# A minibinder against the helix and exposed strand of a precorrin methyltransferase

A lysine projects from a helix of the target, the decarboxylating precorrin-6Y C5,15-methyltransferase of Thermosipho, offering both a charged tip and a long aliphatic stem. Beside that helix runs an exposed β-strand, followed by an acidic patch. Every structure and outcome described here was computed, and none rests on a binding measurement.

Target sequence: MYFEDEFFLHENTPITKSEIRAIVYSKLNLNKKDVFWDIGAGSGAVSIEASFLCKKVFAVEKKLERVKTINENIRRAKAKNIDVILGEAPQALEDLPSPTKVFIGGSEDKTFEILTAVERKILNGGIIVATSITLETLYTIDDFYKGQKKEIIQVGVTKLSSHKKRMFIARNPIFIITVWR

Starting minibinder, 92 residues: MSDLSPEQIAALLERALEDVAARAGVDLTVGPSVRVRITERDPGGRRPRRTSFERRIEAAAQPVLDALEDLAVEYAERYGVTVTIIASTTDD

Structure prediction before any mutation:
């Protein structure tokens, strides 16, 4: 089940936009056997939609206001099979069941530590998808997985405004990194 | 109080949760599981000490979960520890 961006409460809370979410799910290849980690869950959009595709979702978010937003969006979507973790990665990941699929939507200055923790836990044959708008995060991920099967794409979305001055509004381009473990 | 062990802090936090639930008329033995983990923040090079407790908060009792989340931030600041909450959305 998929929702428009406007369905999710996300005032002052990050949201992975629907076009990017669609690409992320395609790269993750989610199915009903998957245990999925959403690291940096923001408004919960990825976690909530993934919950209809997977066995189990763990939504990890460190900011209290964002966790409260996730909780409300879960209620609005009537989503199930999600554990919401108020805590900071990588430490918040320690007690979670090993994942088969991982999305890293935001890592700020903890990218290396998060990747290290994911590598300890991800099951063989798993898939990691990360998004980044910065070269620093992109470089850290690329270097961490040097020699591994991976794909790096950059996605730009330009939408026709629904504002009365109809013009195309470009979003910041985003890198999407897929790593096959 | 800043020298309290994770176990002592967990006991205080669990009691605070019990007080919130009692005032709200909420039974902490029913509903989806909520696990709370307390971890030492600055262990000085050794492995951090940690402990956890688990209770249940039914989906209809969102104000109690909200209060627990507020308490987690408050206790983390007050006692210099890391507090993590793992809240399920469905019963086991």
């Amino acid at each position: 089940m998929y929702f428009e961006d406007e369905f999710f409460l996300h005032e002052n809370t990050p949201i992975t936009k629907s076009e990017i979410r669609a690409i992320v799910y395609s790269k993750l290849n989610l199915n009903k056997k998957d245990v999925f980690w959403d690291i940096g869950a923001g408004s919960g959009a990825v976690s909530i939609e993934a919950s209809f595709l997977c066995k189990k979702v763990f939504a990890v978010e460190k900011k209290l206001e964002r966790v409260k937003t996730i909780n409300e969006n879960i209620r609005r979507a009537k989503a199930k099979n999600i554990d919401v973790i108020l805590g900071e990665a990588p430490q918040a990941l320690e007690d979670l069941p090993s994942p088969t699929k991982v999305f890293i939507g935001g890592s700020e200055d903890k990218t290396f530590e998060i990747l290290t923790a994911v590598e300890r836990k991800i099951l063989n044959g798993g898939i990691i998808v990360a998004t980044s708008i910065t070269l620093e995060t992109l470089y850290t991920i690329d270097d961490f997985y040097k020699g591994q099967k991976k794909e790096i794409i950059q996605v730009g979305v330009t939408k026709l405004s629904s504002h009365k001055k109809r013009m195309f509004i470009a979003r910041n381009p985003i890198f999407i990194i897929t790593v096959w473990r | 109080m800043s020298d309290l062990s994770p176990e002592q802090i967990a006991a205080l936090l669990e009691r605070a949760l019990e007080d919130v639930a009692a005032r709200a008329g909420v039974d902490l033995t029913v509903g989806p599981s909520v696990r709370v983990r307390i971890t030492e923040r600055d262990p000085g090079g050794r492995r951090p000490r940690r402990t956890s407790f688990e209770r249940r908060i039914e989906a209809a009792a969102q104000p109690v979960l909200d209060a627990l989340e507020d308490l987690a931030v408050e206790y983390a600041e007050r006692y210099g520890v890391t507090v993590t909450i793992i809240a399920s959305t469905t019963d086991d």

In the starting model, the binder's third strand paired with the target backbone at Val84 and Leu86. Its second helix lay against target Leu64, Lys68 (that lysine) and Asn71, while arginines from its first two strands reached the patch formed by target Glu94 and Asp95.

## The flanks of the site and the helix lysine

The first design combined R50Y with T89D and was a far poorer predicted binder. Binder Arg50 had formed salt bridges with target Glu94 and Asp95, while Thr89 had rested against target Ile74 and Ile82 and hydrogen-bonded to the nearby backbone. The variant could not be placed reliably. A carboxylate beside those isoleucines may have been costly, though the substitutions were not tested separately.

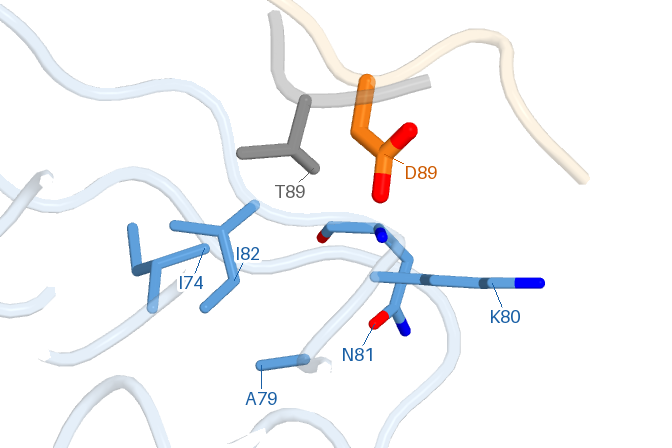
T89D, laid onto the earlier pose near target Ile74, Asn81 and Ile82, with the old side chain gray, the new one orange and target residues blue. Only one of the repeated predictions is pictured each time, with dashes for its possible hydrogen bonds; the text goes by what most predictions agree on, which may be fewer bonds.

With D70K, computed binding went down sharply. Asp70, on the binder's second helix, had made a salt bridge with target Lys68, and the variant had no dependable docking position. Setting one positive charge against another is the likely explanation.

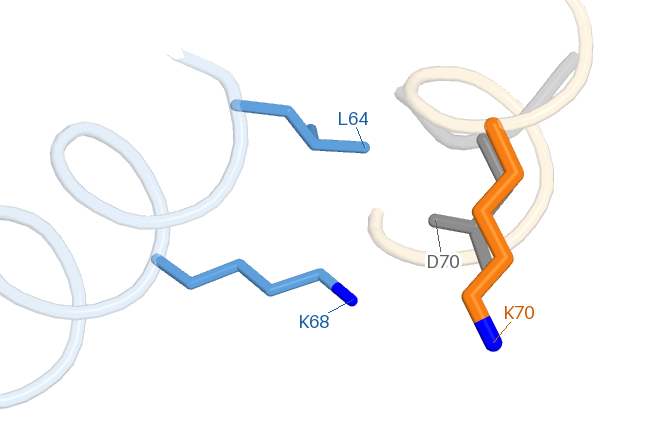
D70K beside target Leu64 and Lys68.

D66F, a helical turn away, left computed binding about the same. Binder Asp66 had made a backbone hydrogen bond to target Lys68, whereas phenylalanine leaned against that lysine, perhaps an even trade. The starting sequence remained the working design.

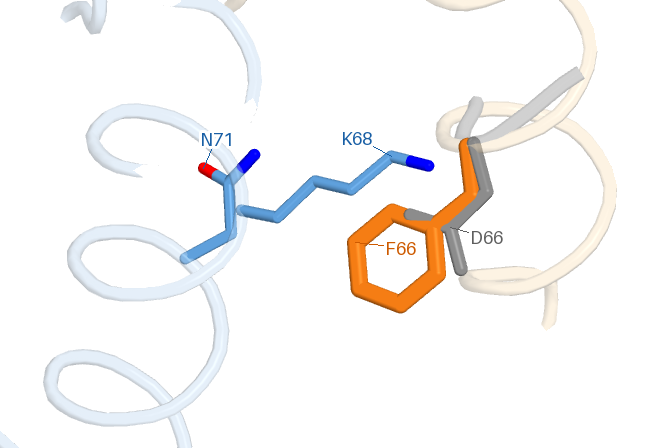
D66F with target Lys68 and Asn71.

R50M gave neither a better nor a poorer predicted binder. The salt bridges to target Glu94 and Asp95 disappeared, and methionine only grazed Asp95, while binder Asp66 gained a salt bridge to target Lys68. Either that compensated, or the arginine's ion pairs had contributed little, as is common for charges exposed to water.

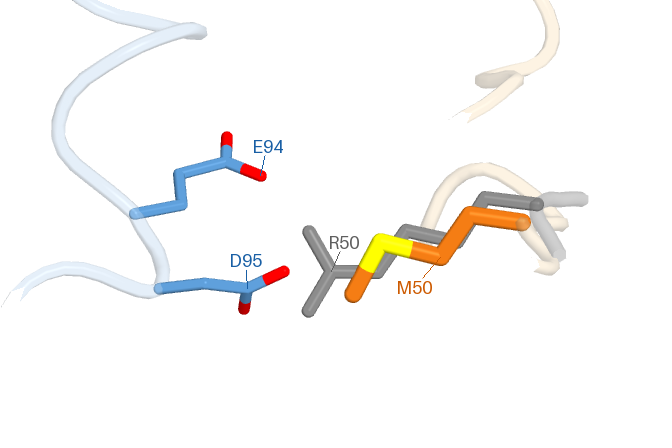
R50M opposite target Glu94 and Asp95.

## The paired strands

S88W produced a much poorer predicted binder. Ser88, in the binder's third strand, had hydrogen-bonded to target Asp83, and with tryptophan no convincing complex emerged. The indole probably could not replace that small hydroxyl without disturbing the strand pairing.

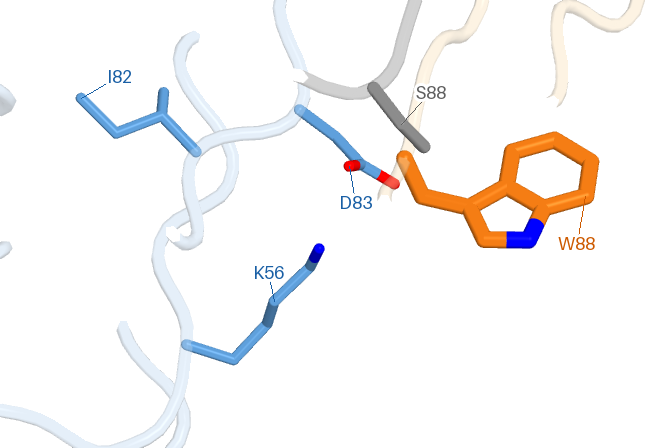
S88W, laid onto the earlier pose, with target Lys56, Ile82 and Asp83.

With I85V, computed binding went up by a large margin, and this became the working design. Binder Val85 kept the same main-chain hydrogen bonding and packing with target Leu86 that isoleucine had made, so the contacts do not explain the gain. Both residues are β-branched and suit a strand, and the smaller one may simply have fitted more comfortably.

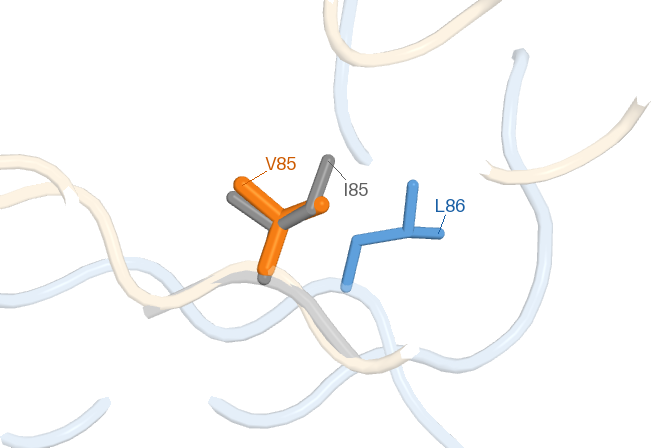
I85V next to target Leu86.

## The helix face and the adjoining strand

Adding E69Y made a better predicted binder, and the substitution was carried forward. Binder Glu69 had hydrogen-bonded to target Asn71 and touched Leu86. Tyrosine kept both interactions and also lay against target Leu64, Val67 and Lys68, plausibly covering more nonpolar surface while still supplying a polar partner. Nearby, binder Asp66 exchanged its backbone hydrogen bond to Lys68 for a packing contact.

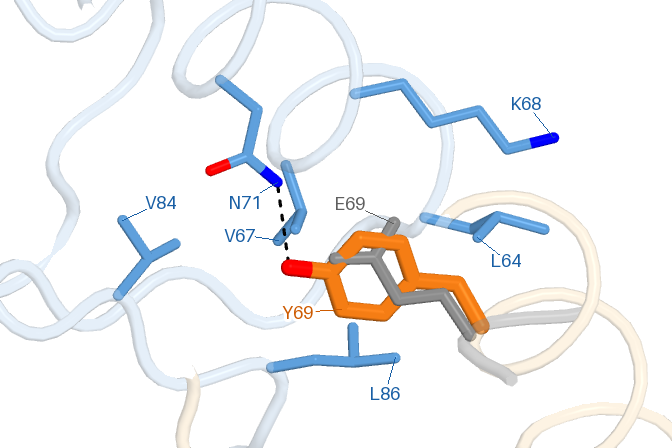
E69Y among target Leu64, Val67, Lys68, Asn71 and Leu86.

The next design paired D66F with I86M, and computed binding went up, so both joined the working design. Binder Phe66 reached target Asn71 as well as Lys68, Met86 took over the isoleucine's contact with target Ile85, and binder Gln62 gained a hydrogen bond to target Glu72. D66F alone had been neutral, but in a different background, so neither substitution can take the credit.

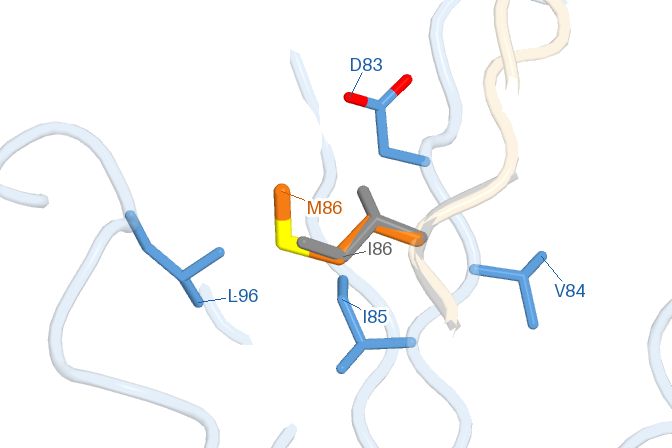
I86M with target Asp83, Val84, Ile85 and Leu96.

Q62R with A87S left computed binding essentially unchanged and was not kept. Binder Arg62 turned the hydrogen bond with target Glu72 into a salt bridge, but it also pressed against target Arg75, so attraction and repulsion may have cancelled. Binder Ser87 preserved alanine's main-chain pairing with target Val84.

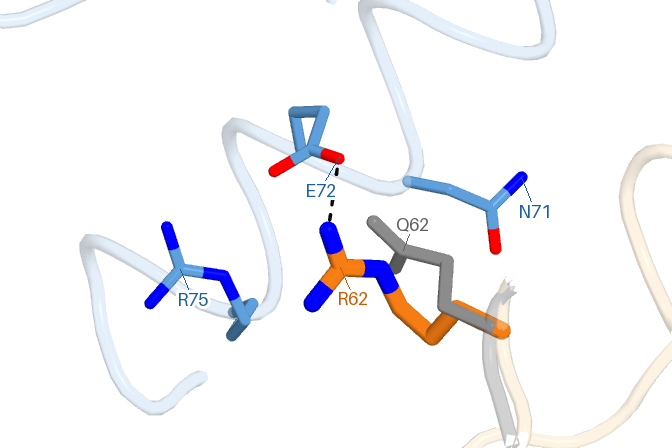
Q62R near target Asn71, Glu72 and Arg75.

## Between the acidic patch and the helix

Together, R37L and F66K sent computed binding steeply down. Binder Arg37 had bonded to the backbone of target Gln91 and formed a salt bridge with Asp95, which leucine scarcely reached. Binder Lys66 gave up the ring's packing and only brushed target Lys68, and the bond from binder Gln62 to target Glu72 vanished too. Lost polar contacts, repulsion between the lysines, or both could have been responsible.

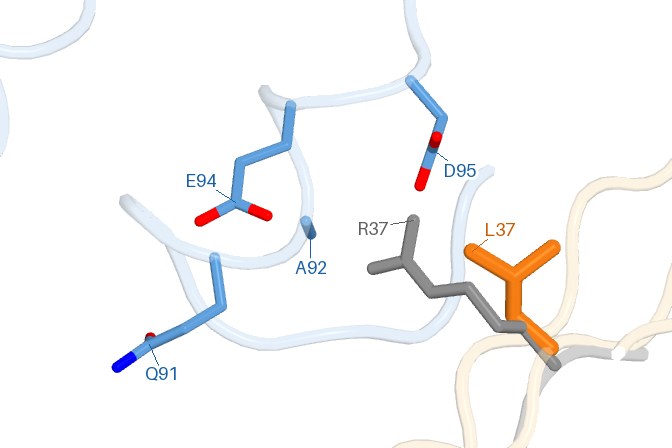
R37L beside target Gln91, Ala92, Glu94 and Asp95.

The design carrying Y69A and S88Y was a far poorer predicted binder. No trustworthy placement was found for it. Alanine removed the side chain that had covered target Leu64, Val67 and Leu86 and bonded to Asn71, while tyrosine replaced the serine facing target Asp83. Bulk at binder position 88 may have been enough, as with tryptophan, but the effects cannot be separated.

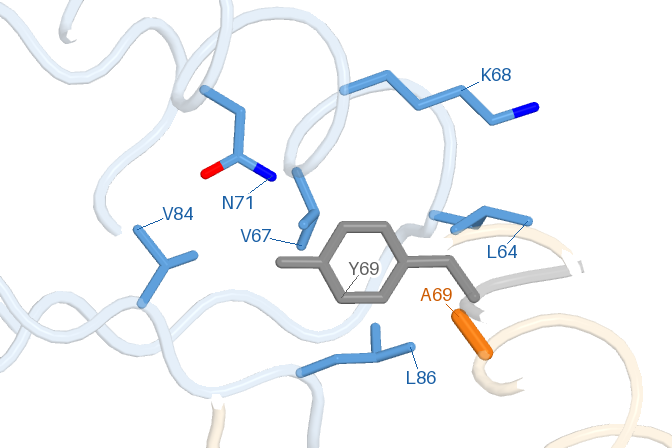
Y69A facing target Leu64, Val67, Asn71 and Leu86.

After D70E, computed binding held about level, and the working design kept its aspartate. Binder Glu70 maintained the salt bridge to target Lys68 and added packing against that lysine and Leu64. Taken with D70K, this suggests that charge mattered more here than length.

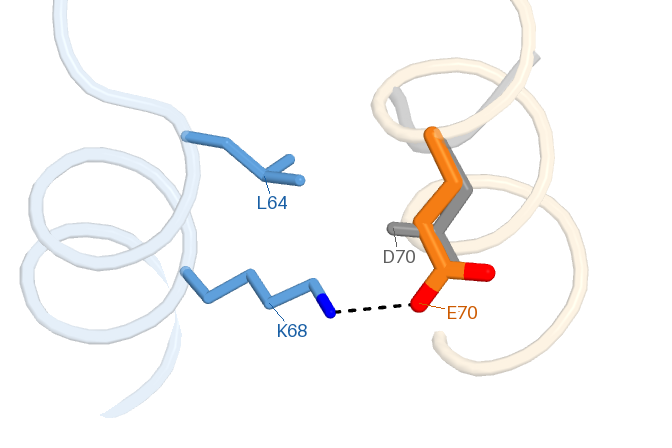
D70E with target Leu64 and Lys68.

T82D gave a comparable predicted binder and was left behind. Thr82, in the binder's third strand, had made no persistent contact with the target, and aspartate merely skimmed target Gln91, consistent with a position on the rim of the interface.

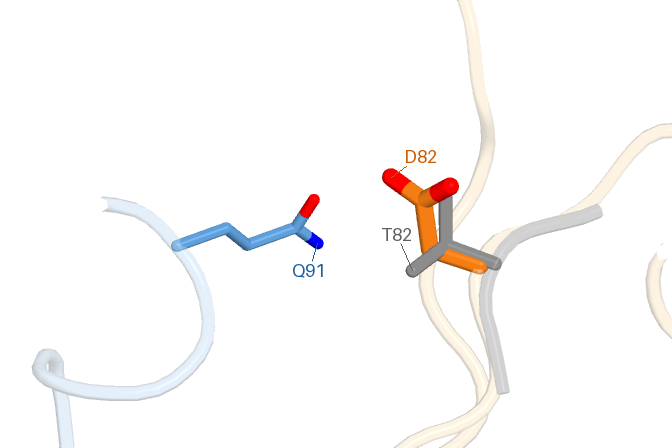
T82D near target Gln91.

R37K made no appreciable difference to computed binding, so arginine stayed. Binder Lys37 lost the hydrogen bond to the backbone of target Gln91 but formed salt bridges with both Glu94 and Asp95. Either long, positive side chain apparently suited the acidic patch.

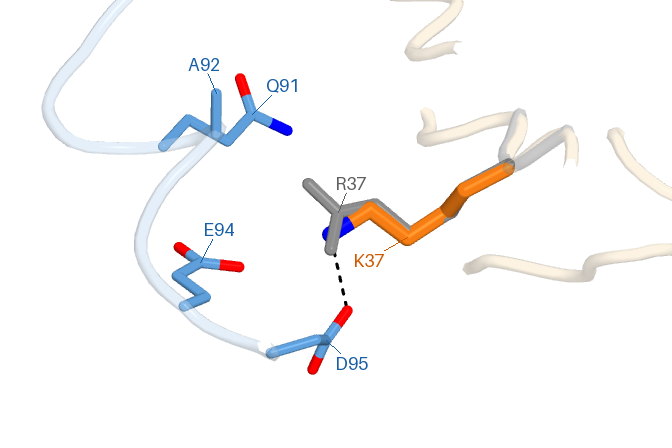
R37K opposite target Gln91, Glu94 and Asp95.

Combining F66D with Y69L yielded about as good a predicted binder as the working design, which was retained. Binder Asp66 still touched target Lys68, and Leu69 still covered target Val67 and Leu86. However, their contacts with target Asn71 and Leu64 were gone, as was the bond from binder Gln62 to target Glu72. The contacts do not show why these losses cost so little, although leucine may have preserved the most useful packing.

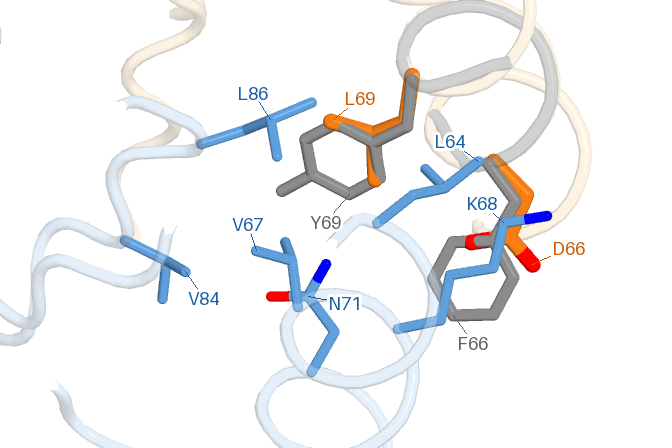
Y69L and F66D among target Leu64, Val67, Lys68, Asn71 and Leu86.

## The whole interface

The best design overall carried D66F, E69Y, I85V and I86M. It was a far better predicted binder than the start, with a confidently modelled interface.

Final sequence: MSDLSPEQIAALLERALEDVAARAGVDLTVGPSVRVRITERDPGGRRPRRTSFERRIEAAAQPVLFALYDLAVEYAERYGVTVTVMASTTDD

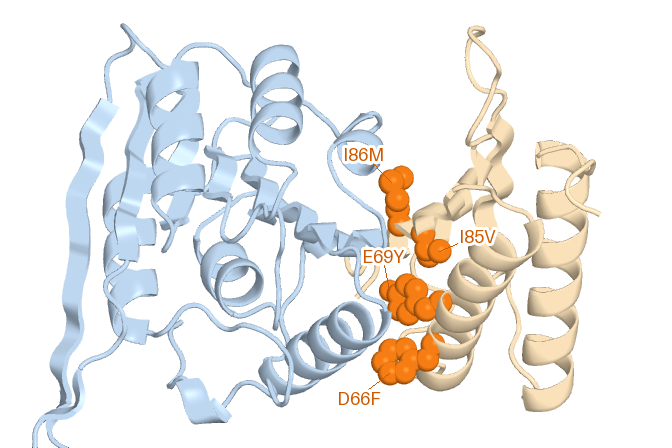
The final complex, with the target pale blue, the binder pale orange and the side chains that differ from the start as orange spheres.

The predictions favor a binder that pairs its backbone with target Ile82, Val84 and Leu86. Along that stretch of the binder, they prefer valine to isoleucine at 85, accept methionine or isoleucine at 86 and alanine or serine at 87, and support keeping the small, polar Ser88 and Thr89.

On the binder helix, they favor an acidic residue at 70 to meet target Lys68, and a side chain at 69 that covers target Val67 and Leu86, such as tyrosine or possibly leucine. Phenylalanine and aspartate both appear acceptable at 66. Facing the acidic patch, arginine or lysine suits binder position 37, whereas the charge at 50 seems dispensable.

The clearest things to avoid in the binder are a positive charge at 70 and a bulky aromatic at 88. Aspartate at 89, tyrosine at 50, leucine at 37, lysine at 66 and alanine at 69 also warrant caution, though each appeared only as half of a pair that lowered computed binding.